Q: The target is a PEGA domain-containing protein, possibly just one domain of it, with this sequence: MHTPRILVASLALAASITFSGCELFEEGFEQPVTIYSFPTGADVTINGESYGKTPATVELGRLKAHQITLEKTGYKTMNESVMPTRNDAGESLVRFGVMEDTGLYYDLSPRPIKAQLVTEVLPNSRGPDAYSEMAAIITEVDARRESGQIGPVEHKYIVDQIVGFYAN

The starting design is a 73-residue minibinder: SEEEDPRDKDTFTEFFYKVMRMLKEGTLDEEKLERLMKEYVEKAKFKKYSKLIRALYRGALKLIRRRKREREQ

Predicted starting complex, target first:
């Protein structure tokens, strides 16, 4: 009655010997994660390393959480994370150790990342004189457009954020 | 009115820039401001944007009255 266990153990041992890549298994097999932002061209930092500007696709290990920082001039720094989440194979009652150790039972989530950057000109909360605050902030953003720092599409995006913030 | 109407943001923004332009040009008085406010409140579909239009109206009215007092002294 021991033959099934011996077969399973032998297969798992042989697979481990064949691959011999310990660093690969710490983060698991990789999968692509695409990072979008609006406005485009945000600087992407993942776990402290630079990966260029959005839109960017980065290969990330499935067994680790990853911290993603988006930075763009004129916008608040945005922090996102992707997390291992069990996939359909990982919900099975029967588990194969190589699949677990390589991360094939997991997918990173969320995927893709779609970030809407928030203008730096918004305060953390509304002050007592919302009319005066809003007028001053929109005037600053208008000056940025007049100087050519931002174009008309970006200007509308920022003004819409300001109006929405003060309407609530 | 459970969802925000993006057109109400555009309606408010149009009102805002009309008021600010007329203030800069010196062509806005209390009667003109009240007429514009009533027009734009009618265009807004959601209560939170009609409230914001009225808040801008009150702020602009305060400024017009302050400038009038300063000229009369």
């Amino acid at each position: 009655m021991h033959t099934p266990r011996i077969l399973v153990a032998s297969l798992a041992l042989a697979a481990s010997i064949t691959f011999s890549g310990c660093e690969l298994f710490e983060e698991g097999f990789e999968q692509p994660v695409t990072i979008y932002s609006f406005p485009t061209g945000a600087d992407v930092t993942i776990n402290g390393e630079s990966y260029g500007k959005t839109p960017a696709t980065v290969e990330l290990g499935r067994l680790k959480a990853h911290q993603i920082t988006l930075e763009k001039t004129g916008y608040k720094t945005m922090n996102e994370s992707v997390m291992p989440t069990r996939n359909d194979a990982g919900e099975s009652l029967v588990r194969f150790g190589v699949m677990e150790d390589t991360g094939l039972y997991y997918d990173l989530s969320p995927r893709p990342i779609k970030a809407q950057l928030v203008t730096e000109v918004l305060p953390n909360s509304r002050g007592p004189d919302a009319y005066s605050e809003m007028a001053a902030i929109i005037t600053e953003v208008d000056a940025r457009r007049e100087s050519g720092q931002i174009g008309p599409v970006e200007h509308k995006y920022i003004v819409d954020q300001i109006v929405g913030f003060y309407a609530n | 009115s459970e969802e925000e109407d993006p057109r109400d943001k555009d309606t408010f923004t149009e009102f805002f820039y009309k008021v600010m332009r007329m203030l800069k040009e010196g062509t806005l008085d209390e009667e003109k401001l009240e007429r514009l406010m009533k027009e734009y409140v009618e265009k807004a579909k959601f209560k939170k944007y009609s409230k914001l239009i009225r808040a801008l109206y009150r702020g602009a009215l305060k400024l017009i009255r302050r400038r009038k007092r300063e000229r009369e002294q």

How does it sit on the target?

A: The structures here, and every gain or loss in binding, are computed rather than measured. The binder lays helices 1 and 3 against a mostly helical site. On helix 1, K9 rests on target D160 and V163, and D10 forms a salt bridge with target K156. F12 meets target M134 and V163, F16 meets target A135 and I138, and Y17 meets target I138 and D142. On helix 3, K48, Y49 and L52 gather around target A167, while L56 leans on target Y131.

Q: Take that as the baseline, meaning the best design so far. What verdict would you give the binder edits F12→Y and Y17→W together?

A: Unfavourable; predicted binding goes down sharply. In the baseline, F12 sits on the nonpolar target residues M134 and V163, and Y17 hydrogen-bonds to target D142. The edits add a hydroxyl at the first site and replace the phenol with a bulkier ring at the second. Either could be responsible, and the mutant has no reliable pose to tell them apart.

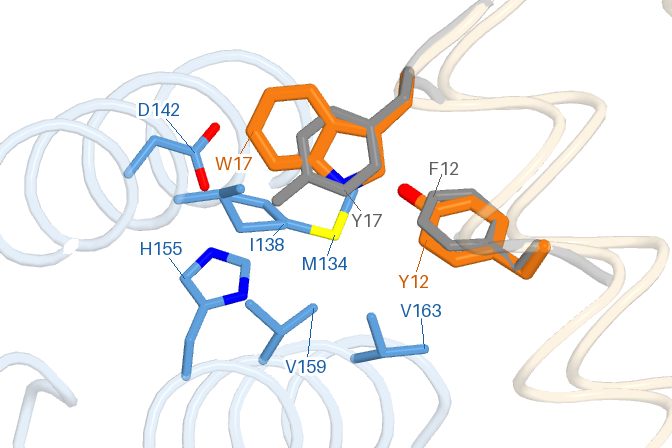
F12→Y and Y17→W are laid onto the baseline pose near target M134, I138, D142 and V163, with old side chains gray, new ones orange and target residues blue. Each close-up shows one of several predicted models, with close polar atoms joined by dashes; the text goes by what most predictions agree on, which may be fewer bonds.

Q: For the K9→W mutant, in which direction does binding change?

A: Downward: predicted binding deteriorates greatly. K9 lies across target D160 and V163, plausibly offering its charge to one and its hydrocarbon stem to the other. Tryptophan is uncharged and much wider, though where it would settle is uncertain.

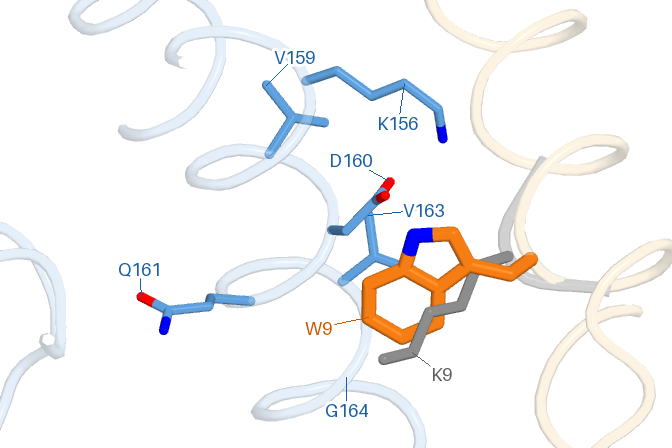
K9→W is shown with target K156, V159, D160 and V163.

Q: Does the K9→E mutant still hold onto the target as well as before?

A: No, it is predicted to hold on far less well. Its contacts are unresolved, but glutamate would bring a negative charge near target D160. Both replacements remove the positive charge, which suggests that it matters here.

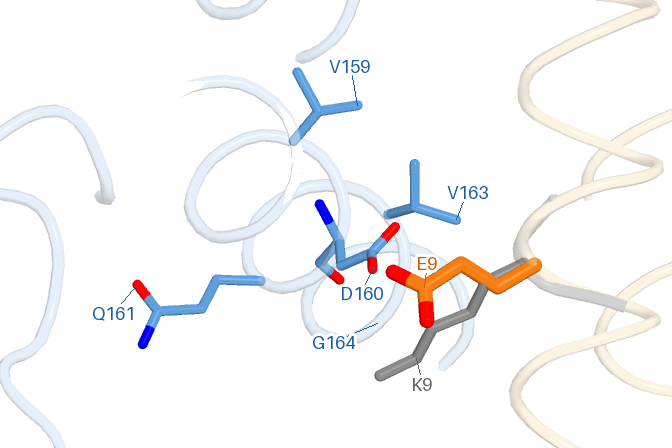
K9→E is overlaid on the baseline pose beside target D160 and V163.

Q: What is the verdict on D10→M with K48→L?

A: Unfavourable; modelled binding goes down. Methionine removes an acid that sits close to target D160, but gives up the salt bridge to target K156. Leucine's side chain cannot replace the hydrogen bond from K48 to target N168. No dependable pose emerges, and this pair alone cannot apportion the loss.

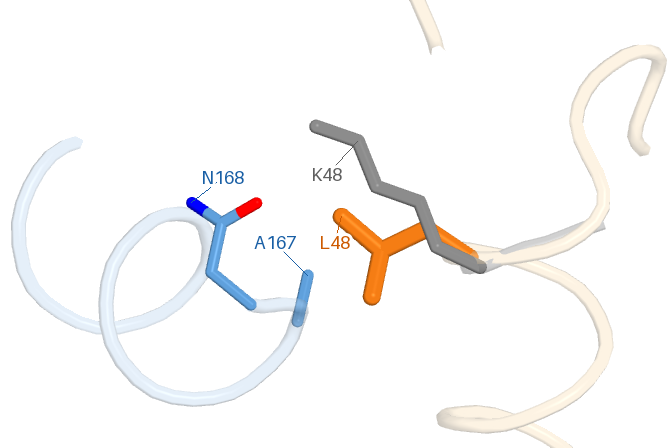
K48→L is laid onto the baseline pose by target A167 and N168.

Q: Which way does binding move with Y17→R?

A: Downward, by prediction. Y17 lies against target I138 while hydrogen-bonding to target D142. Arginine could in principle pair with that acid, but its placement is unclear, and it may cover the isoleucine less well than a ring does.

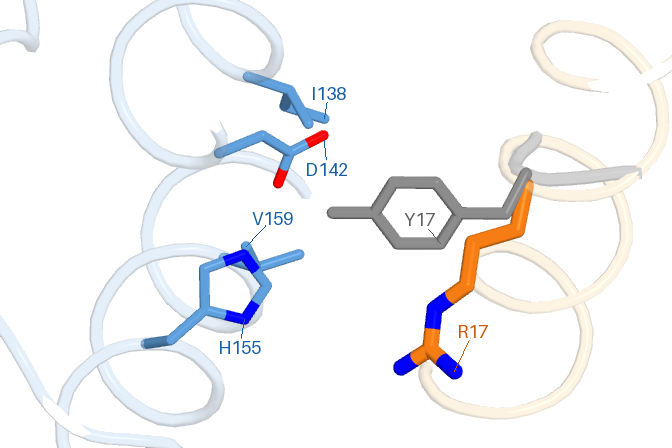
Y17→R is overlaid on the baseline pose among target I138, D142, H155 and V159.

Q: Does K48→N hold on as well as the baseline?

A: No, it is expected to hold on less well. K48 rests on target A167 and hydrogen-bonds to target N168. Asparagine can form hydrogen bonds too, but may be too short to do both jobs. Without a trustworthy pose, that remains an inference.

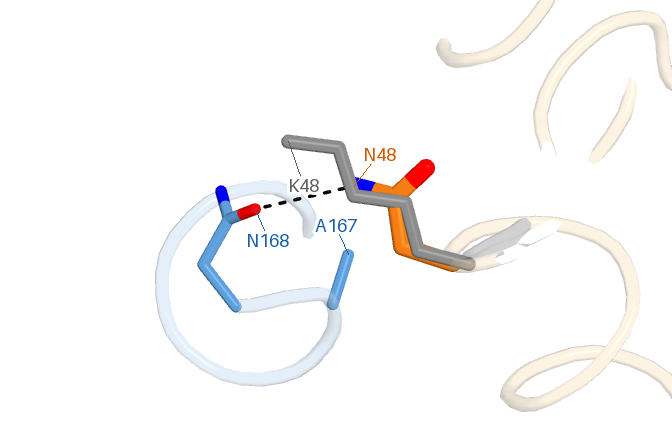
K48→N is shown beside target A167 and N168.

Q: What verdict would you give A60→V?

A: Unfavourable; computed binding falls. A60, on helix 3, only grazes target Y131. Valine's contacts cannot be assigned, but it branches close to the backbone, so it may crowd this spot or suit the helix less well than alanine.

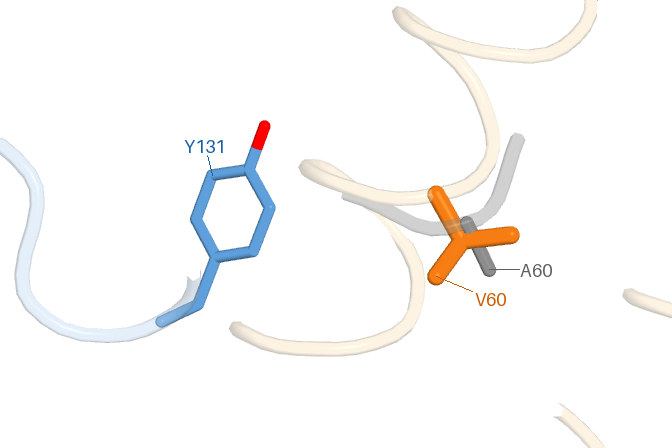
A60→V is shown next to target Y131.

Q: For E4→T with F16→V, what is the direction of any change?

A: Downward: predicted binding weakens. E4 is in a binder loop with no lasting target contact, whereas F16 lies on target A135 and I138. Valine may be too short to fill that space, but the pose is uncertain and neither edit is isolated.

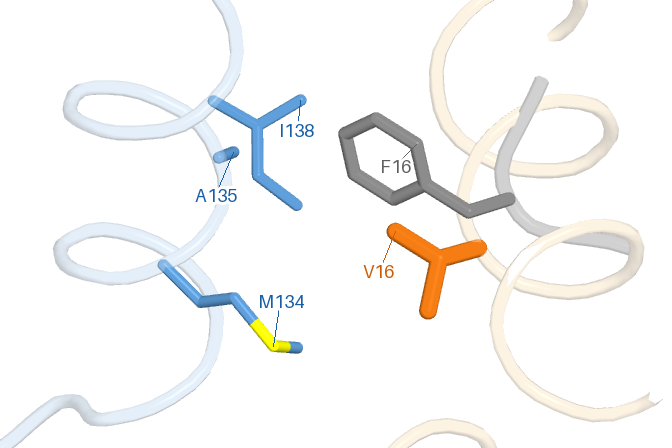
F16→V is shown with target M134, A135 and I138.

Q: Does E4→T with F16→Y keep the baseline's hold?

A: No, its predicted hold is weaker. Tyrosine keeps the ring but adds a hydroxyl, which might be poorly accommodated by nonpolar target A135 and I138. There is no firm pose to confirm that, and E4→T could contribute to both losses.

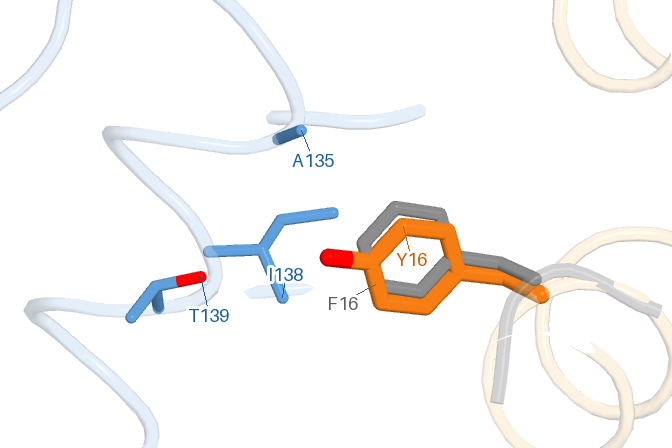
F16→Y is shown with target A135, I138 and T139.

Q: How would you judge K48→A?

A: Unfavourable; predicted binding drops steeply. The mutant cannot be placed with confidence, but a methyl group offers no hydrogen bond to target N168 and little surface for target A167. Together with asparagine, it suggests that reach and a polar tip both count.

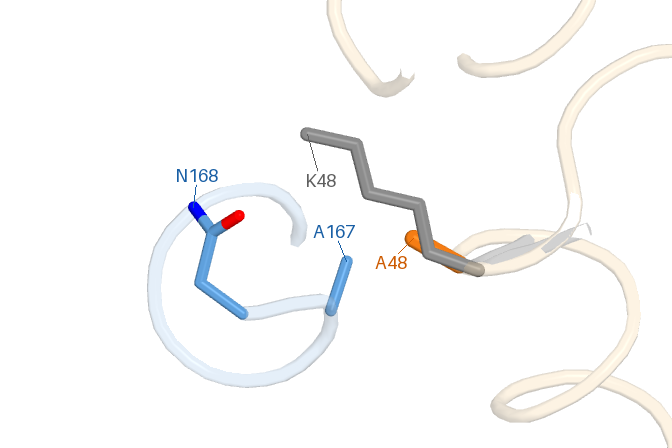
K48→A is laid onto the baseline pose near target A167 and N168.

Q: In which direction does A60→I take binding?

A: Downward, and by a large margin in the prediction. Isoleucine branches like valine, is bigger, and fares worse. That fits limited room where alanine brushes target Y131, although no reliable structure shows a clash.

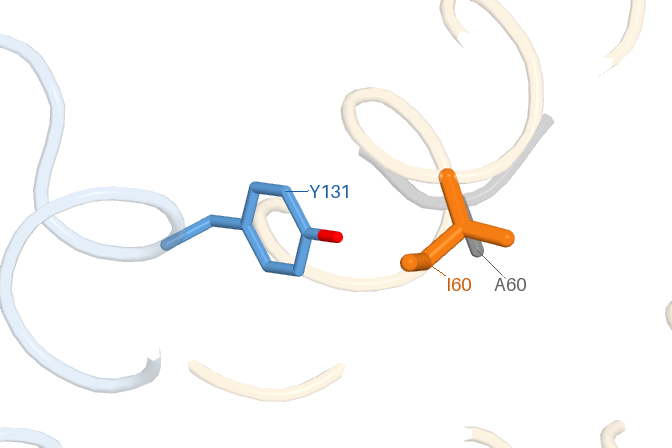
A60→I is overlaid on the baseline pose beside target Y131.

Q: Does the F12→N mutant hold on as well as before?

A: No, it is modelled as holding on less well. Its own contacts are unknown, but small, polar asparagine is probably a poor substitute for a ring that covers target M134 and V163.

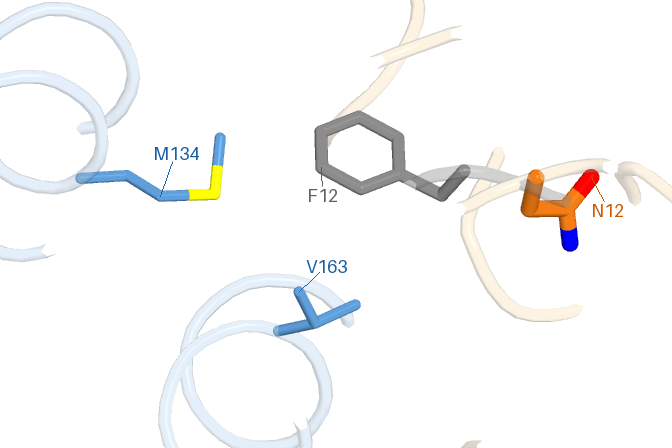
F12→N is laid onto the baseline pose against target M134 and V163.

Q: What is the verdict on K48→L with L56→M?

A: Unfavourable; expected binding goes down. The lysine that bonds to target N168 is gone again, and a more flexible side chain replaces the leucine on target Y131. The pose is unresolved, and although both mutants containing K48→L lose ground, neither isolates it.

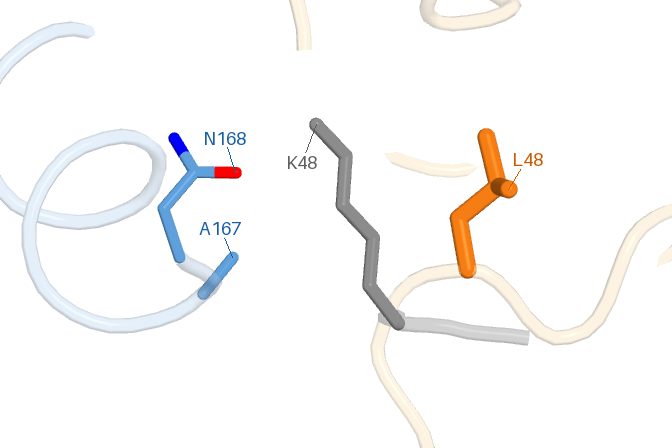
K48→L is shown with target A167 and N168.

Q: For L52→K, which way does binding go?

A: Downward: computed binding deteriorates severely. L52 nestles among target M134, Y166 and A167. Lysine's position is uncertain, but burying a charge in that largely nonpolar patch would probably be costly.

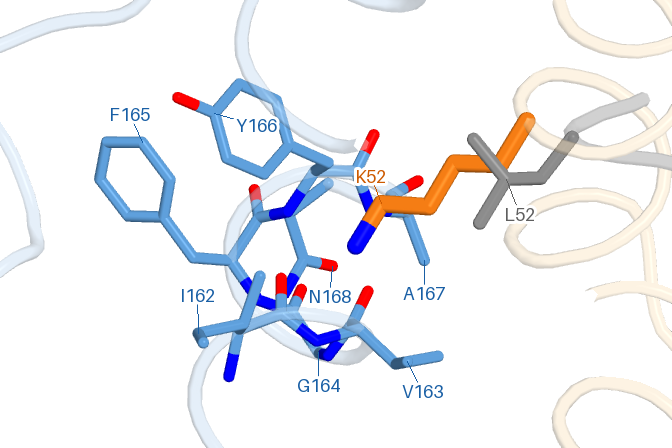
L52→K is overlaid on the baseline pose near target V163, Y166 and A167.

Q: Does Y17→K hold the target as well as the baseline does?

A: No, it is predicted to hold less well. Like arginine, lysine yields no dependable pose. A positive charge near target D142 seems not to replace tyrosine's combination of a hydrogen bond to that acid and a ring against target I138.

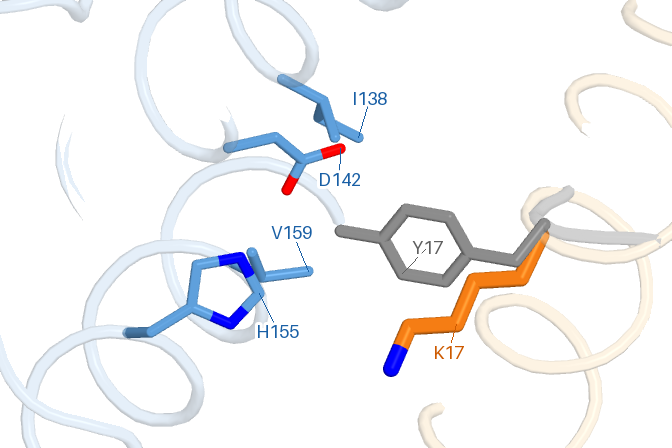
Y17→K is laid onto the baseline pose near target I138 and D142.

Q: What verdict goes to F16→R?

A: Unfavourable; modelled binding declines. Arginine would put a charge where phenylalanine meets nonpolar target A135 and I138. That is a likely mismatch, though the new contacts are undetermined. The baseline is still the starting design.

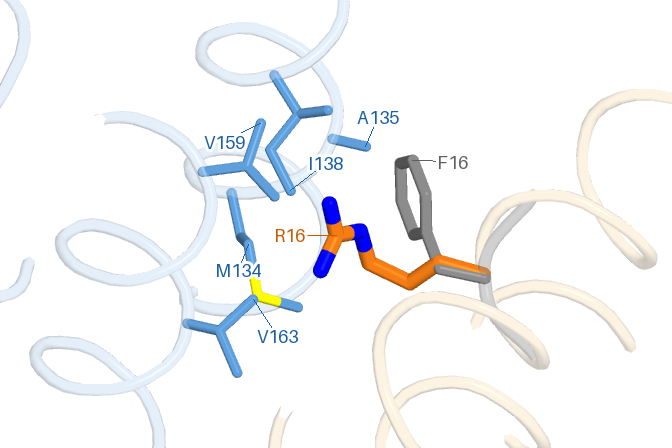
F16→R is overlaid on the baseline pose among target M134, A135 and I138.

Q: For F16→L, what is the direction of any change?

A: Upward: predicted binding improves greatly. Where phenylalanine touches target A135 and I138, leucine reaches target Y131, M134 and I138. Its neighbours join in, with binder V19 settling on target Y131 and binder M20 on target A135 and I138, while binder L52 loses contact with target M134.

Leucine may let helix 1 seat more closely because it is nonpolar and smaller than phenylalanine, yet longer than valine and better suited to a helix. This mutant becomes the baseline.

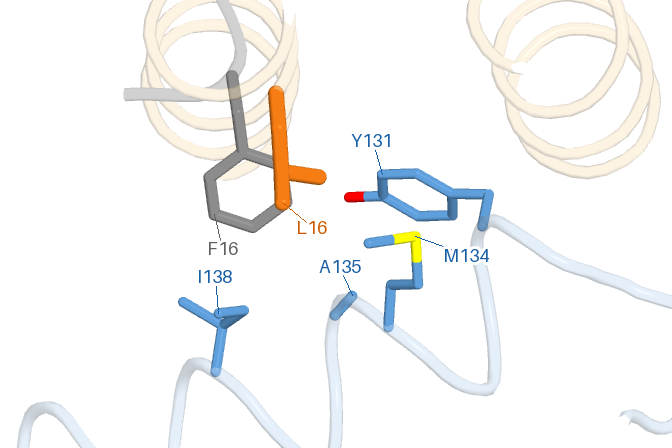
F16→L is shown with target Y131, M134, A135 and I138.

Q: With L16 kept, does a mutant adding A55→I and G59→D hold on as well as before?

A: Yes, and it is predicted to hold on far better. Both edits are on helix 3. Position 55 only skims target A130, whether it is alanine or isoleucine. G59 scarcely reaches target D129 and Y131, but D59 presses against both and hydrogen-bonds to the backbone of target A130 and Y131. Binder L56 gains contact with target A130, and binder L63 with target Y131. Meanwhile L16 leaves target I138, and A60 leaves target Y131.

Aspartate is well suited to accepting hydrogen bonds from exposed backbone NH groups at the start of a helix, which may outweigh the like charge of nearby target D129. The contacts point toward D59, but the edits arrive together, so neither can take sole credit. Both are carried forward.

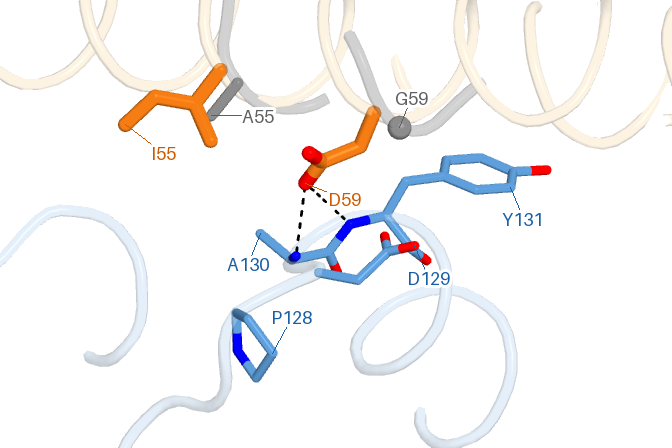
A55→I and G59→D are shown with target P128, D129, A130 and Y131.

Q: Which design comes out best overall?

A: The one carrying F16→L, A55→I and G59→D, which has a confidently modelled interface and is predicted to bind far better than the start. Its sequence is: SEEEDPRDKDTFTEFLYKVMRMLKEGTLDEEKLERLMKEYVEKAKFKKYSKLIRILYRDALKLIRRRKREREQ

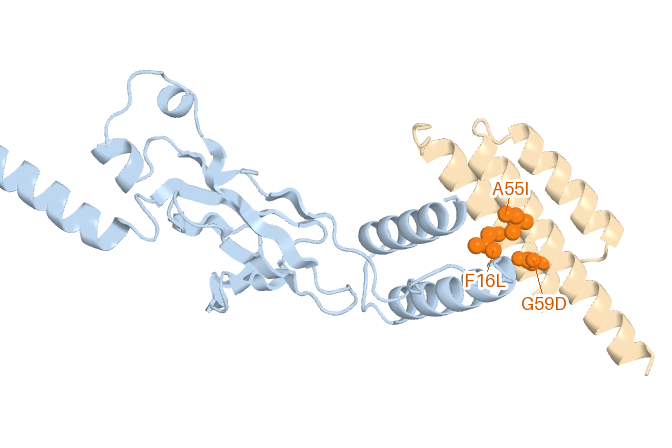
The whole final complex is shown with the target pale blue, the binder pale orange and the side chains that differ from the start as orange spheres.

Q: What does this target want from a binder?

A: The predictions favour nonpolar side chains around target Y131, supplied by binder L16, V19, M20, L23, L56 and L63. Leucine is the best of the residues compared at position 16. Binder F12, Y49 and L52 extend that cover over target M134, V163, Y166 and A167.

Around this core, they favour polar residues that also pack: lysine at 9 by target D160, tyrosine at 17 by target I138 and D142, and lysine at 48 reaching target N168. Aspartate at 59, accompanied by isoleucine at 55, engages the target backbone. Binder D10 keeps its salt bridge to target K156, though its separate worth is unknown.

They disfavour a positive charge at binder positions 16 or 52, asparagine at 12, a basic residue in place of Y17, and valine or isoleucine at 60. They also argue against giving up the long, positively charged side chains at 9 and 48.